Pairing with an Exposed Strand on the Acyl-CoA Thioesterase YigI

The target was the bacterial medium/long-chain acyl-CoA thioesterase YigI, an enzyme that cleaves acyl-CoA thioesters. The site posed a mixed chemical problem. Its center was a β-strand whose backbone could pair with a strand from a partner, and whose side chains were largely hydrophobic. Around that strand lay polar and charged groups, several prolines, and a loop running to the end of the chain. A binder therefore had to satisfy backbone hydrogen bonds, cover greasy surface, and place its polar groups with care.

The target sequence: MDIRHVIEQEIPYDRFLGLLVEEIRPGYARLRMPYRPEFIGDPRRPALHGGLISMLVDTCGGSAVWAACSVRDRVATIDMRVDYLRPADPADLIAIGEVKLLGNRVGNATVQIFSANNPDVVIAEGRAVYNIRKAGAKAPDNVCIPIGNP

The binder was a 64-residue miniprotein with two strands and two long helices. Its first strand lay along the target strand, and its helices covered the neighboring surface.

The starting design: SMEFLRLTPKSKKGEQLILDFLKFYKRAKKKYKNSAKKFREAILKYVKEYIIAQGGLVEVEIYQ

Co-folded model of the target and the binder:
Amino acid sequence: MDIRHVIEQEIPYDRFLGLLVEEIRPGYARLRMPYRPEFIGDPRRPALHGGLISMLVDTCGGSAVWAACSVRDRVATIDMRVDYLRPADPADLIAIGEVKLLGNRVGNATVQIFSANNPDVVIAEGRAVYNIRKAGAKAPDNVCIPIGNP
Amino acid sequence: SMEFLRLTPKSKKGEQLILDFLKFYKRAKKKYKNSAKKFREAILKYVKEYIIAQGGLVEVEIYQ
């Protein structure tokens, strides 16, 4: 089972948004959300809706955690905080998620959001904690496990 | 970014090798809780000696 395919094609909400996986590996995810006019939250600015930013933080952090898990494991958000640092101009968004702590049942990730048009400026930052429900030790796929810290 | 080890079984014997490794991993976390360097070295030594040495029963990948 290919996690990129699941995110892009099988998850209905991600597919609806046109979400693209540019890079994914255990503990890391880079996602692109192509711009659509329906994503505007403040038409007078204009600016993308803050809820879109929050969704991207949630999904990107979860993808980074899930990539470090067995494909049948379930990842669900426990808590998330998003700092909206700047208005998001109408453009494709890039999210980069990195796992900061991975336990047996909990993953912690950070996410940075920026515009594809202006990659040097962070628009939003997120921190999220995810519950990990293991499918079982005898699942046939694989085991992915951190080795840099006990 | 964190460093990860991925182990993929290629046979039922490979599955057992992974289960044995997970028991070792749990012990190593306790034994080396105060040294990331010693922990990492112990894990990689075990994988080399008990998994890679078994020749193709487990696919081993390391990610940074």

All structures and outcomes described here were computed; no experiment stands behind them.

The first mutant carried L7K and L19F, which were together predicted to disfavor complex formation strongly. The starting design stayed the baseline. In it, binder Leu7, on the first strand, formed a backbone-to-backbone hydrogen bond with target Val143, while Leu19, on the first helix, had no steady contact. The mutant's binding pose could not be modelled reliably. A charged lysine probably suits the surroundings of Val143 poorly, though L19F was not tested separately.

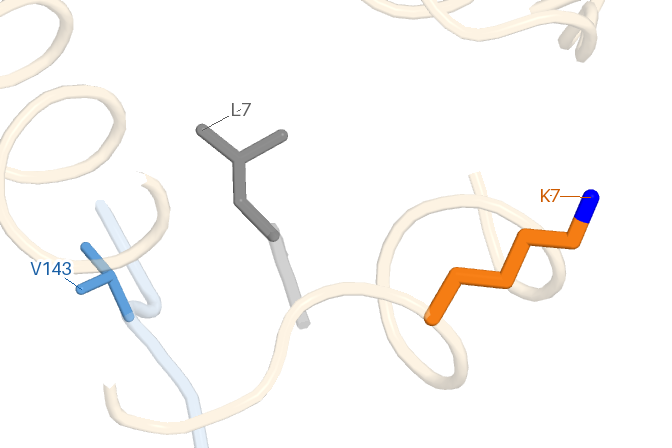
L7K near target Val143, with the old side chain gray, the new one orange and the target residue blue; the mutant is laid onto the earlier pose. Each close-up shows one of several predicted models, with close polar atoms joined by dashes; only those that persist from model to model count as bonds in the text.

With F4Y and K33Q, predicted binding came out about equal to the baseline, which was kept. Phe4, on the first strand, had covered target Pro26, Gly27, Ala68, Leu102, Cys144 and Pro146. Tyr4 sat against Cys144, Ile145 and Pro146 in a shifted pose, and binder Arg6 lost its side-chain hydrogen bond to the backbone of Ala67. Residue 33, in a loop, made only marginal contact with Pro150 either way. Tyrosine's retained aromatic ring may have helped preserve the hydrophobic contact.

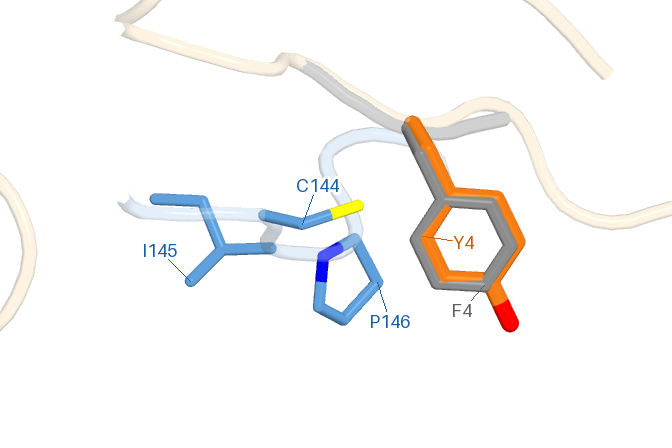
F4Y beside target Cys144, Ile145 and Pro146, with the old binder laid onto the new pose.

Under I18V, predicted affinity for the target held steady, and the starting design remained the baseline. Residue 18 lies on the first helix, where both isoleucine and valine rested against target Val143. The two side chains are similar in shape and equally nonpolar, which probably explains why the exchange mattered so little.

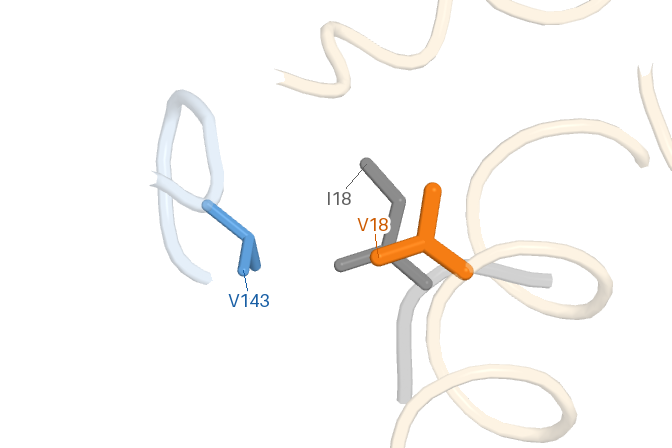
I18V facing target Val143.

Introducing E3V and L5Y was expected to lower binding to the target, so neither was kept. In the baseline, Glu3 and Leu5, at the start of the first strand, formed backbone-to-backbone hydrogen bonds with target Ile147 and Ile145 respectively. Glu3 also touched Ile147, and Leu5 touched both isoleucines. No dependable pose emerged for the mutant. The larger, more polar tyrosine may have fitted poorly at position 5, but the pair cannot be separated.

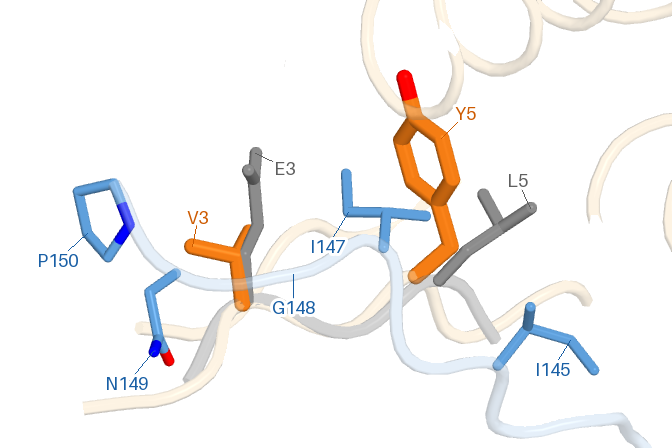
E3V and L5Y near target residues Ile145 and Ile147 through Pro150.

The pair Y25L and F39Y was predicted to favor complex formation, and both substitutions were carried into the baseline. On the first helix, Tyr25 had contacted target Ile145 and hydrogen-bonded through its side chain to the backbone of Pro146; Leu25 kept only the Ile145 contact. On the second helix, Tyr39 touched Ile147, Asn149 and Pro150 just as Phe39 had. Binder Met2 also gained contact with Pro146. One plausible reason is that tyrosine's hydroxyl suits the polar edge of this patch, but neither substitution was isolated.

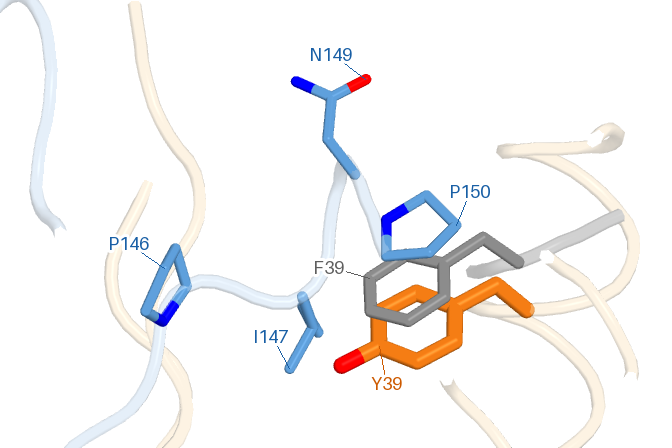
F39Y against target Pro146, Ile147, Asn149 and Pro150.

With L5A, F21W and L22F, binding came out far weaker than for the baseline in the predictions, and the mutant was set aside. Leu5 had paired with the backbone of target Ile145 and covered Ile145 and Ile147. From the first helix, Phe21 had rested on Ile145 and Leu22 on Val143. The new complex had no trustworthy pose. Alanine's small side chain offers less hydrophobic surface at position 5, a possible contribution among three simultaneous changes.

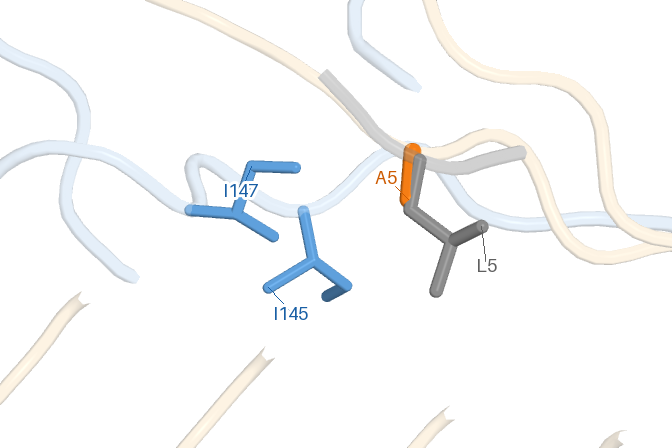
L5A near target Ile145 and Ile147.

Under Y39I, predicted affinity for the target went down, and Tyr39 stayed in the baseline. This single substitution on the second helix removed the contacts with target Ile147, Asn149 and Pro150; Ile39 held none of them steadily. Binder Lys29 also lost its contact with Pro150. Isoleucine is hydrophobic but lacks an aromatic ring, and the loss of that broad surface probably accounts for the weaker prediction.

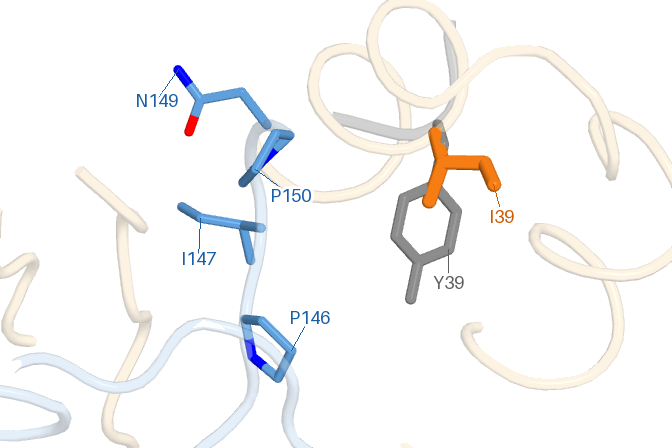
Y39I beside target Pro146, Ile147, Asn149 and Pro150.

Introducing T8S was predicted to lower binding to the target, and the baseline was unchanged. Thr8, on the first strand, had rested against target Asn142. Ser8 made only marginal contact with Asp141 and Asn142. Serine keeps the hydroxyl but lacks threonine's methyl group, so the lost contact probably reflects that small loss of bulk.

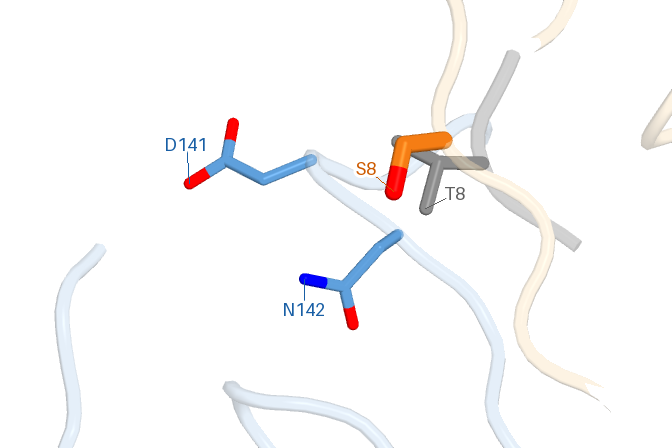
T8S near target Asp141 and Asn142.

The trio L5F, L7Y and F21I was predicted to disfavor complex formation strongly, and none of it was retained. In the baseline, Leu5 and Leu7 paired through their backbones with target Ile145 and Val143, while Phe21 covered Ile145 from the first helix. The mutant's pose was too uncertain to interpret. Aromatic rings at both strand positions may have been too bulky for this closely paired region, although the contribution of F21I remains unknown.

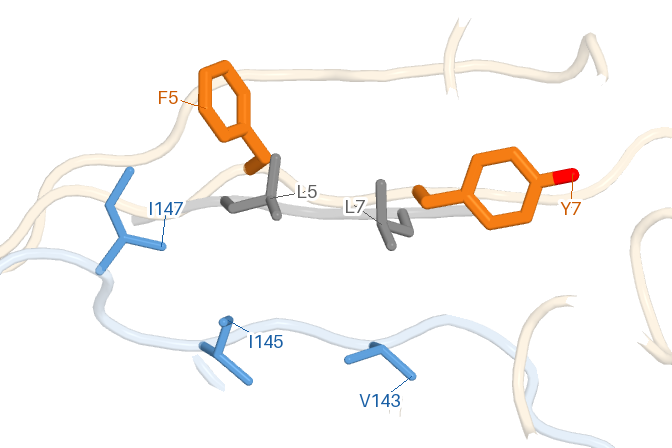
L5F and L7Y near target Val143, Ile145 and Ile147, with the mutant laid onto the earlier pose.

With E3M, R6Y and L25V, predicted binding came out far weaker than for the baseline, which stood. Glu3 had paired with the backbone of target Ile147, and Leu25 had touched Ile145. Arg6, on the first strand, had contacted Asn142 and hydrogen-bonded through its side chain to the backbone of Ala67. No credible placement was obtained for the replacements. Tyrosine lacks arginine's positive charge, which may have hurt, but three changes came together.

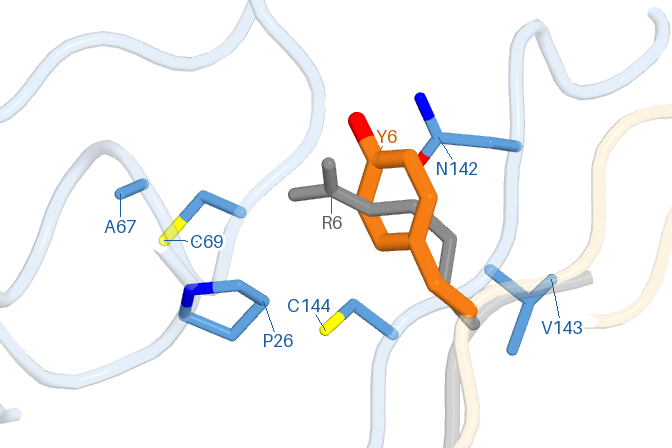
R6Y near target Pro26, Ala67, Cys69, Asn142, Val143 and Cys144, with the mutant laid onto the earlier pose.

Under E3Q, K29H and R40K, predicted affinity for the target went down, and the baseline was retained. The contacts scarcely changed. Gln3 kept both the backbone pairing and the contact with target Ile147, His29 still touched Pro150, and Lys40, on the second helix, still touched Ile147. Only binder Met2's contact with Lys100 disappeared. These contacts do not explain the weaker prediction, and no single substitution can be blamed.

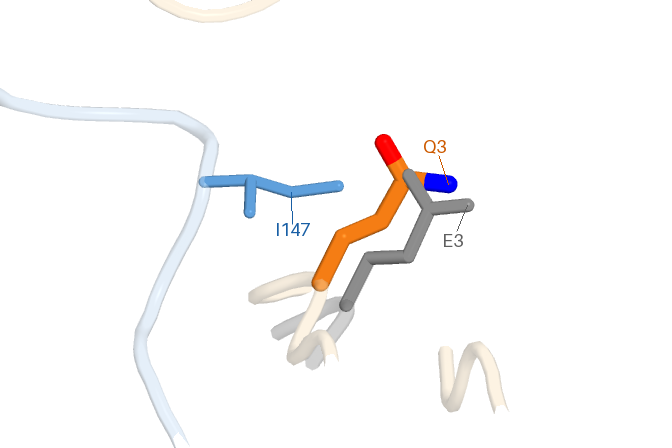
E3Q beside target Ile147.

Introducing M2L was predicted to leave binding to the target about as it was, and Met2 was kept. This residue lies in the loop before the first strand. Methionine had touched target Val99, Lys100 and Pro146, whereas leucine touched only Val99. Both side chains are hydrophobic and similar in size, which may be why the narrower contact carried no clear penalty.

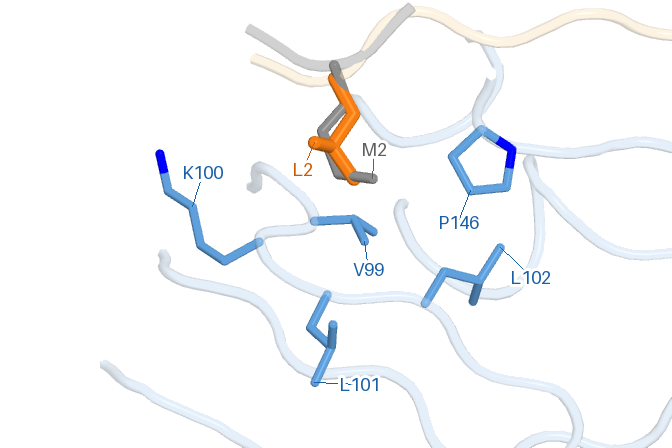
M2L near target Val99, Lys100, Leu101, Leu102 and Pro146.

The trio L5V, I18V and Y50E was predicted to favor complex formation, and all three substitutions joined the baseline. Val5 kept its backbone pairing with target Ile145 and its contact with Ile147, but no longer covered the Ile145 side chain. Val18 still rested on Val143. Residue 50, on the second helix, had no steady target contact before or after. Binder Arg6 gained a hydrogen bond to Asn142. Valine's smaller size may have eased the fit on the strand, but the gain cannot be assigned to one substitution.

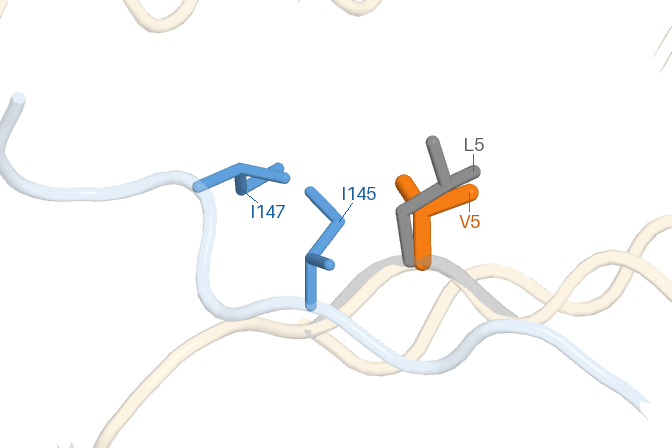
L5V near target Ile145 and Ile147.

With P9A, predicted binding came out far stronger than for the baseline, and the substitution was carried forward. At the end of the first strand, Pro9 had only grazed target Asp141 and Asn142. Ala9 contacted Asp141 and formed a backbone-to-backbone hydrogen bond with it. Nearby, Leu7 gained contact with Val143, Thr8 a hydrogen bond to Asn142, and Glu15 contact with Pro140. Proline's ring restricts its backbone and its hydrogen bonding, so alanine probably allowed the strand pairing to extend.

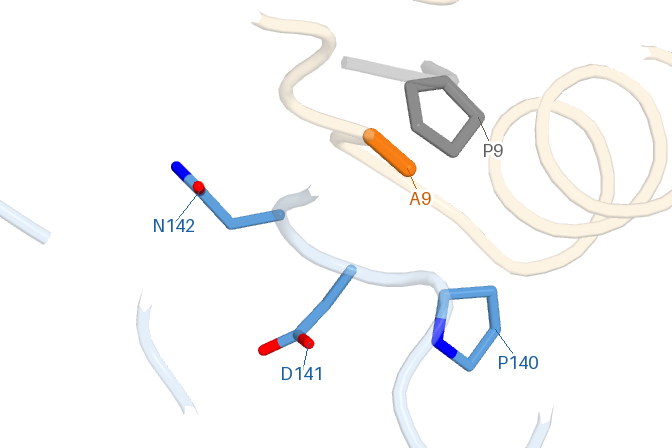
P9A beside target Pro140, Asp141 and Asn142.

Under Y63K, predicted affinity for the target went down sharply, and Tyr63 was kept. On the binder's second strand, this tyrosine had covered target Arg25 and Pro26. Lys63 held on to Pro26 but lost Arg25. Placing a positive charge near the positively charged arginine was probably unfavorable.

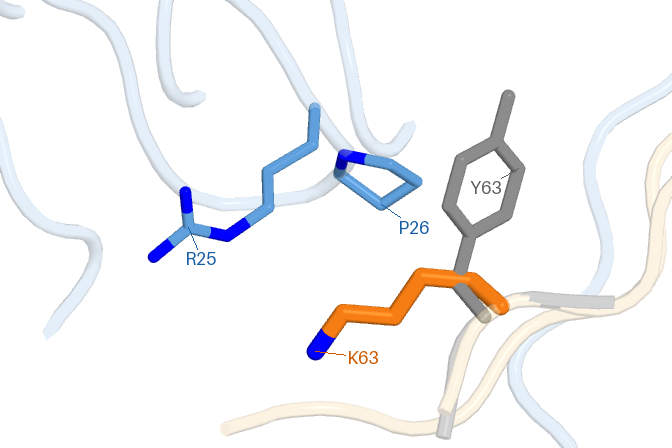
Y63K near target Arg25 and Pro26.

Introducing R6M and F21H was predicted to lower binding to the target greatly, so neither was adopted. Arg6 had used its side chain to hydrogen-bond to the backbones of target Ala67 and Cys69 and to Asn142, while also touching Cys144. Phe21 had covered Ile145. The model could not settle on a pose for the mutant. Methionine cannot replace arginine's charge or its hydrogen bonds, a likely part of the loss, although F21H was present too.

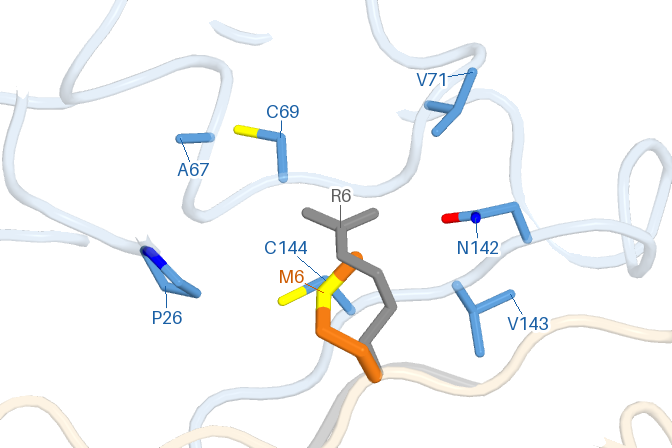
R6M near target Pro26, Ala67, Cys69, Val71, Asn142, Val143 and Cys144, with the mutant laid onto the earlier pose.

The pair F4W and V5L was predicted to disfavor complex formation strongly, and the baseline was left alone. Trp4 actually touched more of the target than Phe4, adding Gly27 and Val99 and a side-chain hydrogen bond to the backbone of Pro26. Leu5 kept valine's pairing with Ile145 and contact with Ile147. Elsewhere, however, Met2 lost Val99, Leu7 lost Val143 and Glu15 lost Pro140. The bulkier tryptophan may have disturbed its surroundings, though the two substitutions were not separated.

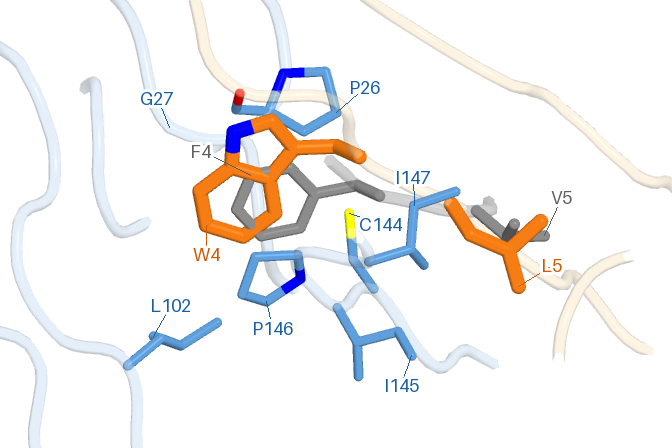
F4W and V5L near target Pro26, Gly27, Leu102 and Cys144 through Ile147.

With L19A, binding came out far weaker than for the baseline in the predictions, and Leu19 was retained. By this stage, Leu19, on the first helix, rested against target Ala137 and Pro140. Ala19 only grazed Pro140. Binder Glu15 also lost its contact with Pro140 and came close to Asp141, which carries the same charge. The simplest explanation is that alanine was too small to fill leucine's place.

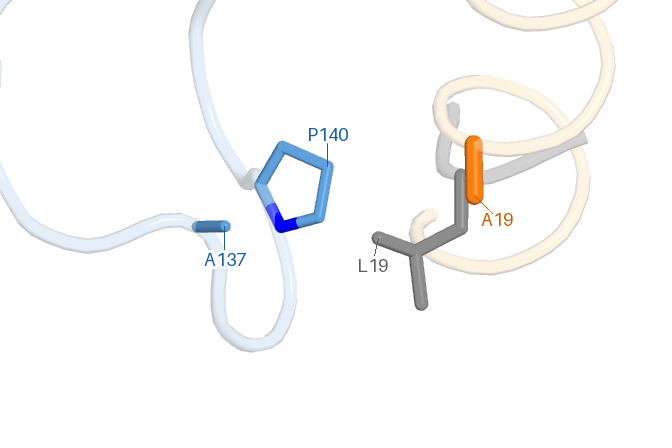
L19A near target Ala137 and Pro140.

Under F4Y, E15V and R40Y, predicted affinity for the target went down sharply, and the baseline held. Tyr4 kept all of Phe4's contacts, Val15 still touched target Pro140, and Tyr40 still touched Ile147. The losses lay elsewhere: binder Phe21 gave up Ile145 and Leu44 gave up Ile147. These modest changes do not account for so large a drop, and the responsible substitution remains unidentified.

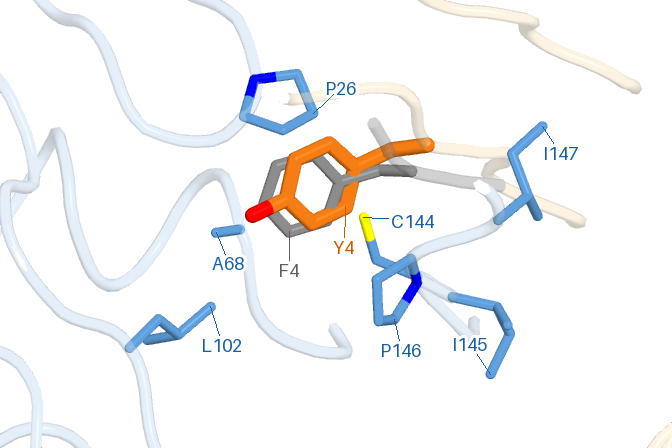
F4Y near target Pro26, Ala68, Leu102, Ile147 and Cys144 through Pro146.

The best design overall was the P9A mutant, which also carried Y25L, F39Y, L5V, I18V and Y50E. It was predicted to bind far more strongly than the starting design.

The final design: SMEFVRLTAKSKKGEQLVLDFLKFLKRAKKKYKNSAKKYREAILKYVKEEIIAQGGLVEVEIYQ

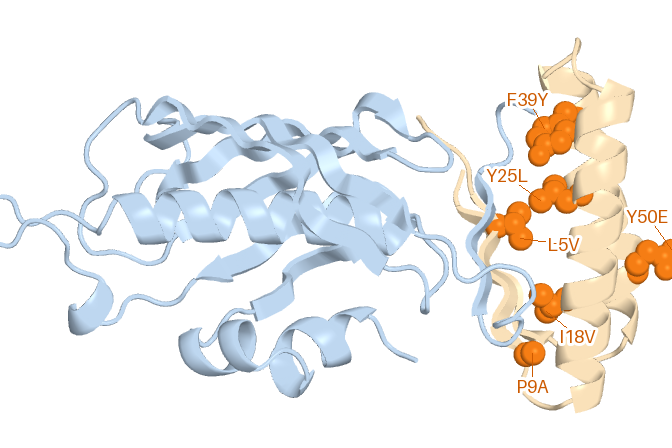
The whole final complex, with the target pale blue, the binder pale orange, and the side chains that differ from the start shown as orange spheres.

For this target, the predictions favor a binder whose first strand pairs along target residues Asp141 to Ile147. Positions 3, 5, 7 and 9 supply the backbone hydrogen bonds. Proline is best avoided at position 9, where alanine alone brought a large predicted gain. Valine at position 5 and leucine at position 7 suit the hydrophobic strand. The bulky, very small or charged alternatives tried there did poorly, but always alongside other changes.

On the same strand, position 4 calls for a hydrophobic aromatic. Phenylalanine is the safest choice: tyrosine gave mixed results, and tryptophan appeared only in a poor pair. Arginine at position 6 offers hydrogen bonds that tyrosine and methionine did not replace, though neither was tested alone. Threonine is preferred to serine at position 8.

On the helices, position 19 needs leucine's bulk rather than alanine, and position 39 needs an aromatic ring rather than isoleucine. Position 18 accepts either isoleucine or valine. On the second strand, tyrosine at position 63 suits Arg25 and Pro26, and a lysine there should be avoided. In the leading loop, position 2 tolerates methionine or leucine.

The broader lesson is to keep the strand pairing unbroken, flank it with well-fitted hydrophobic side chains, and keep positive charge away from Arg25. Counting contacts is not enough, since some mutants kept or even gained them and were still predicted to bind less well.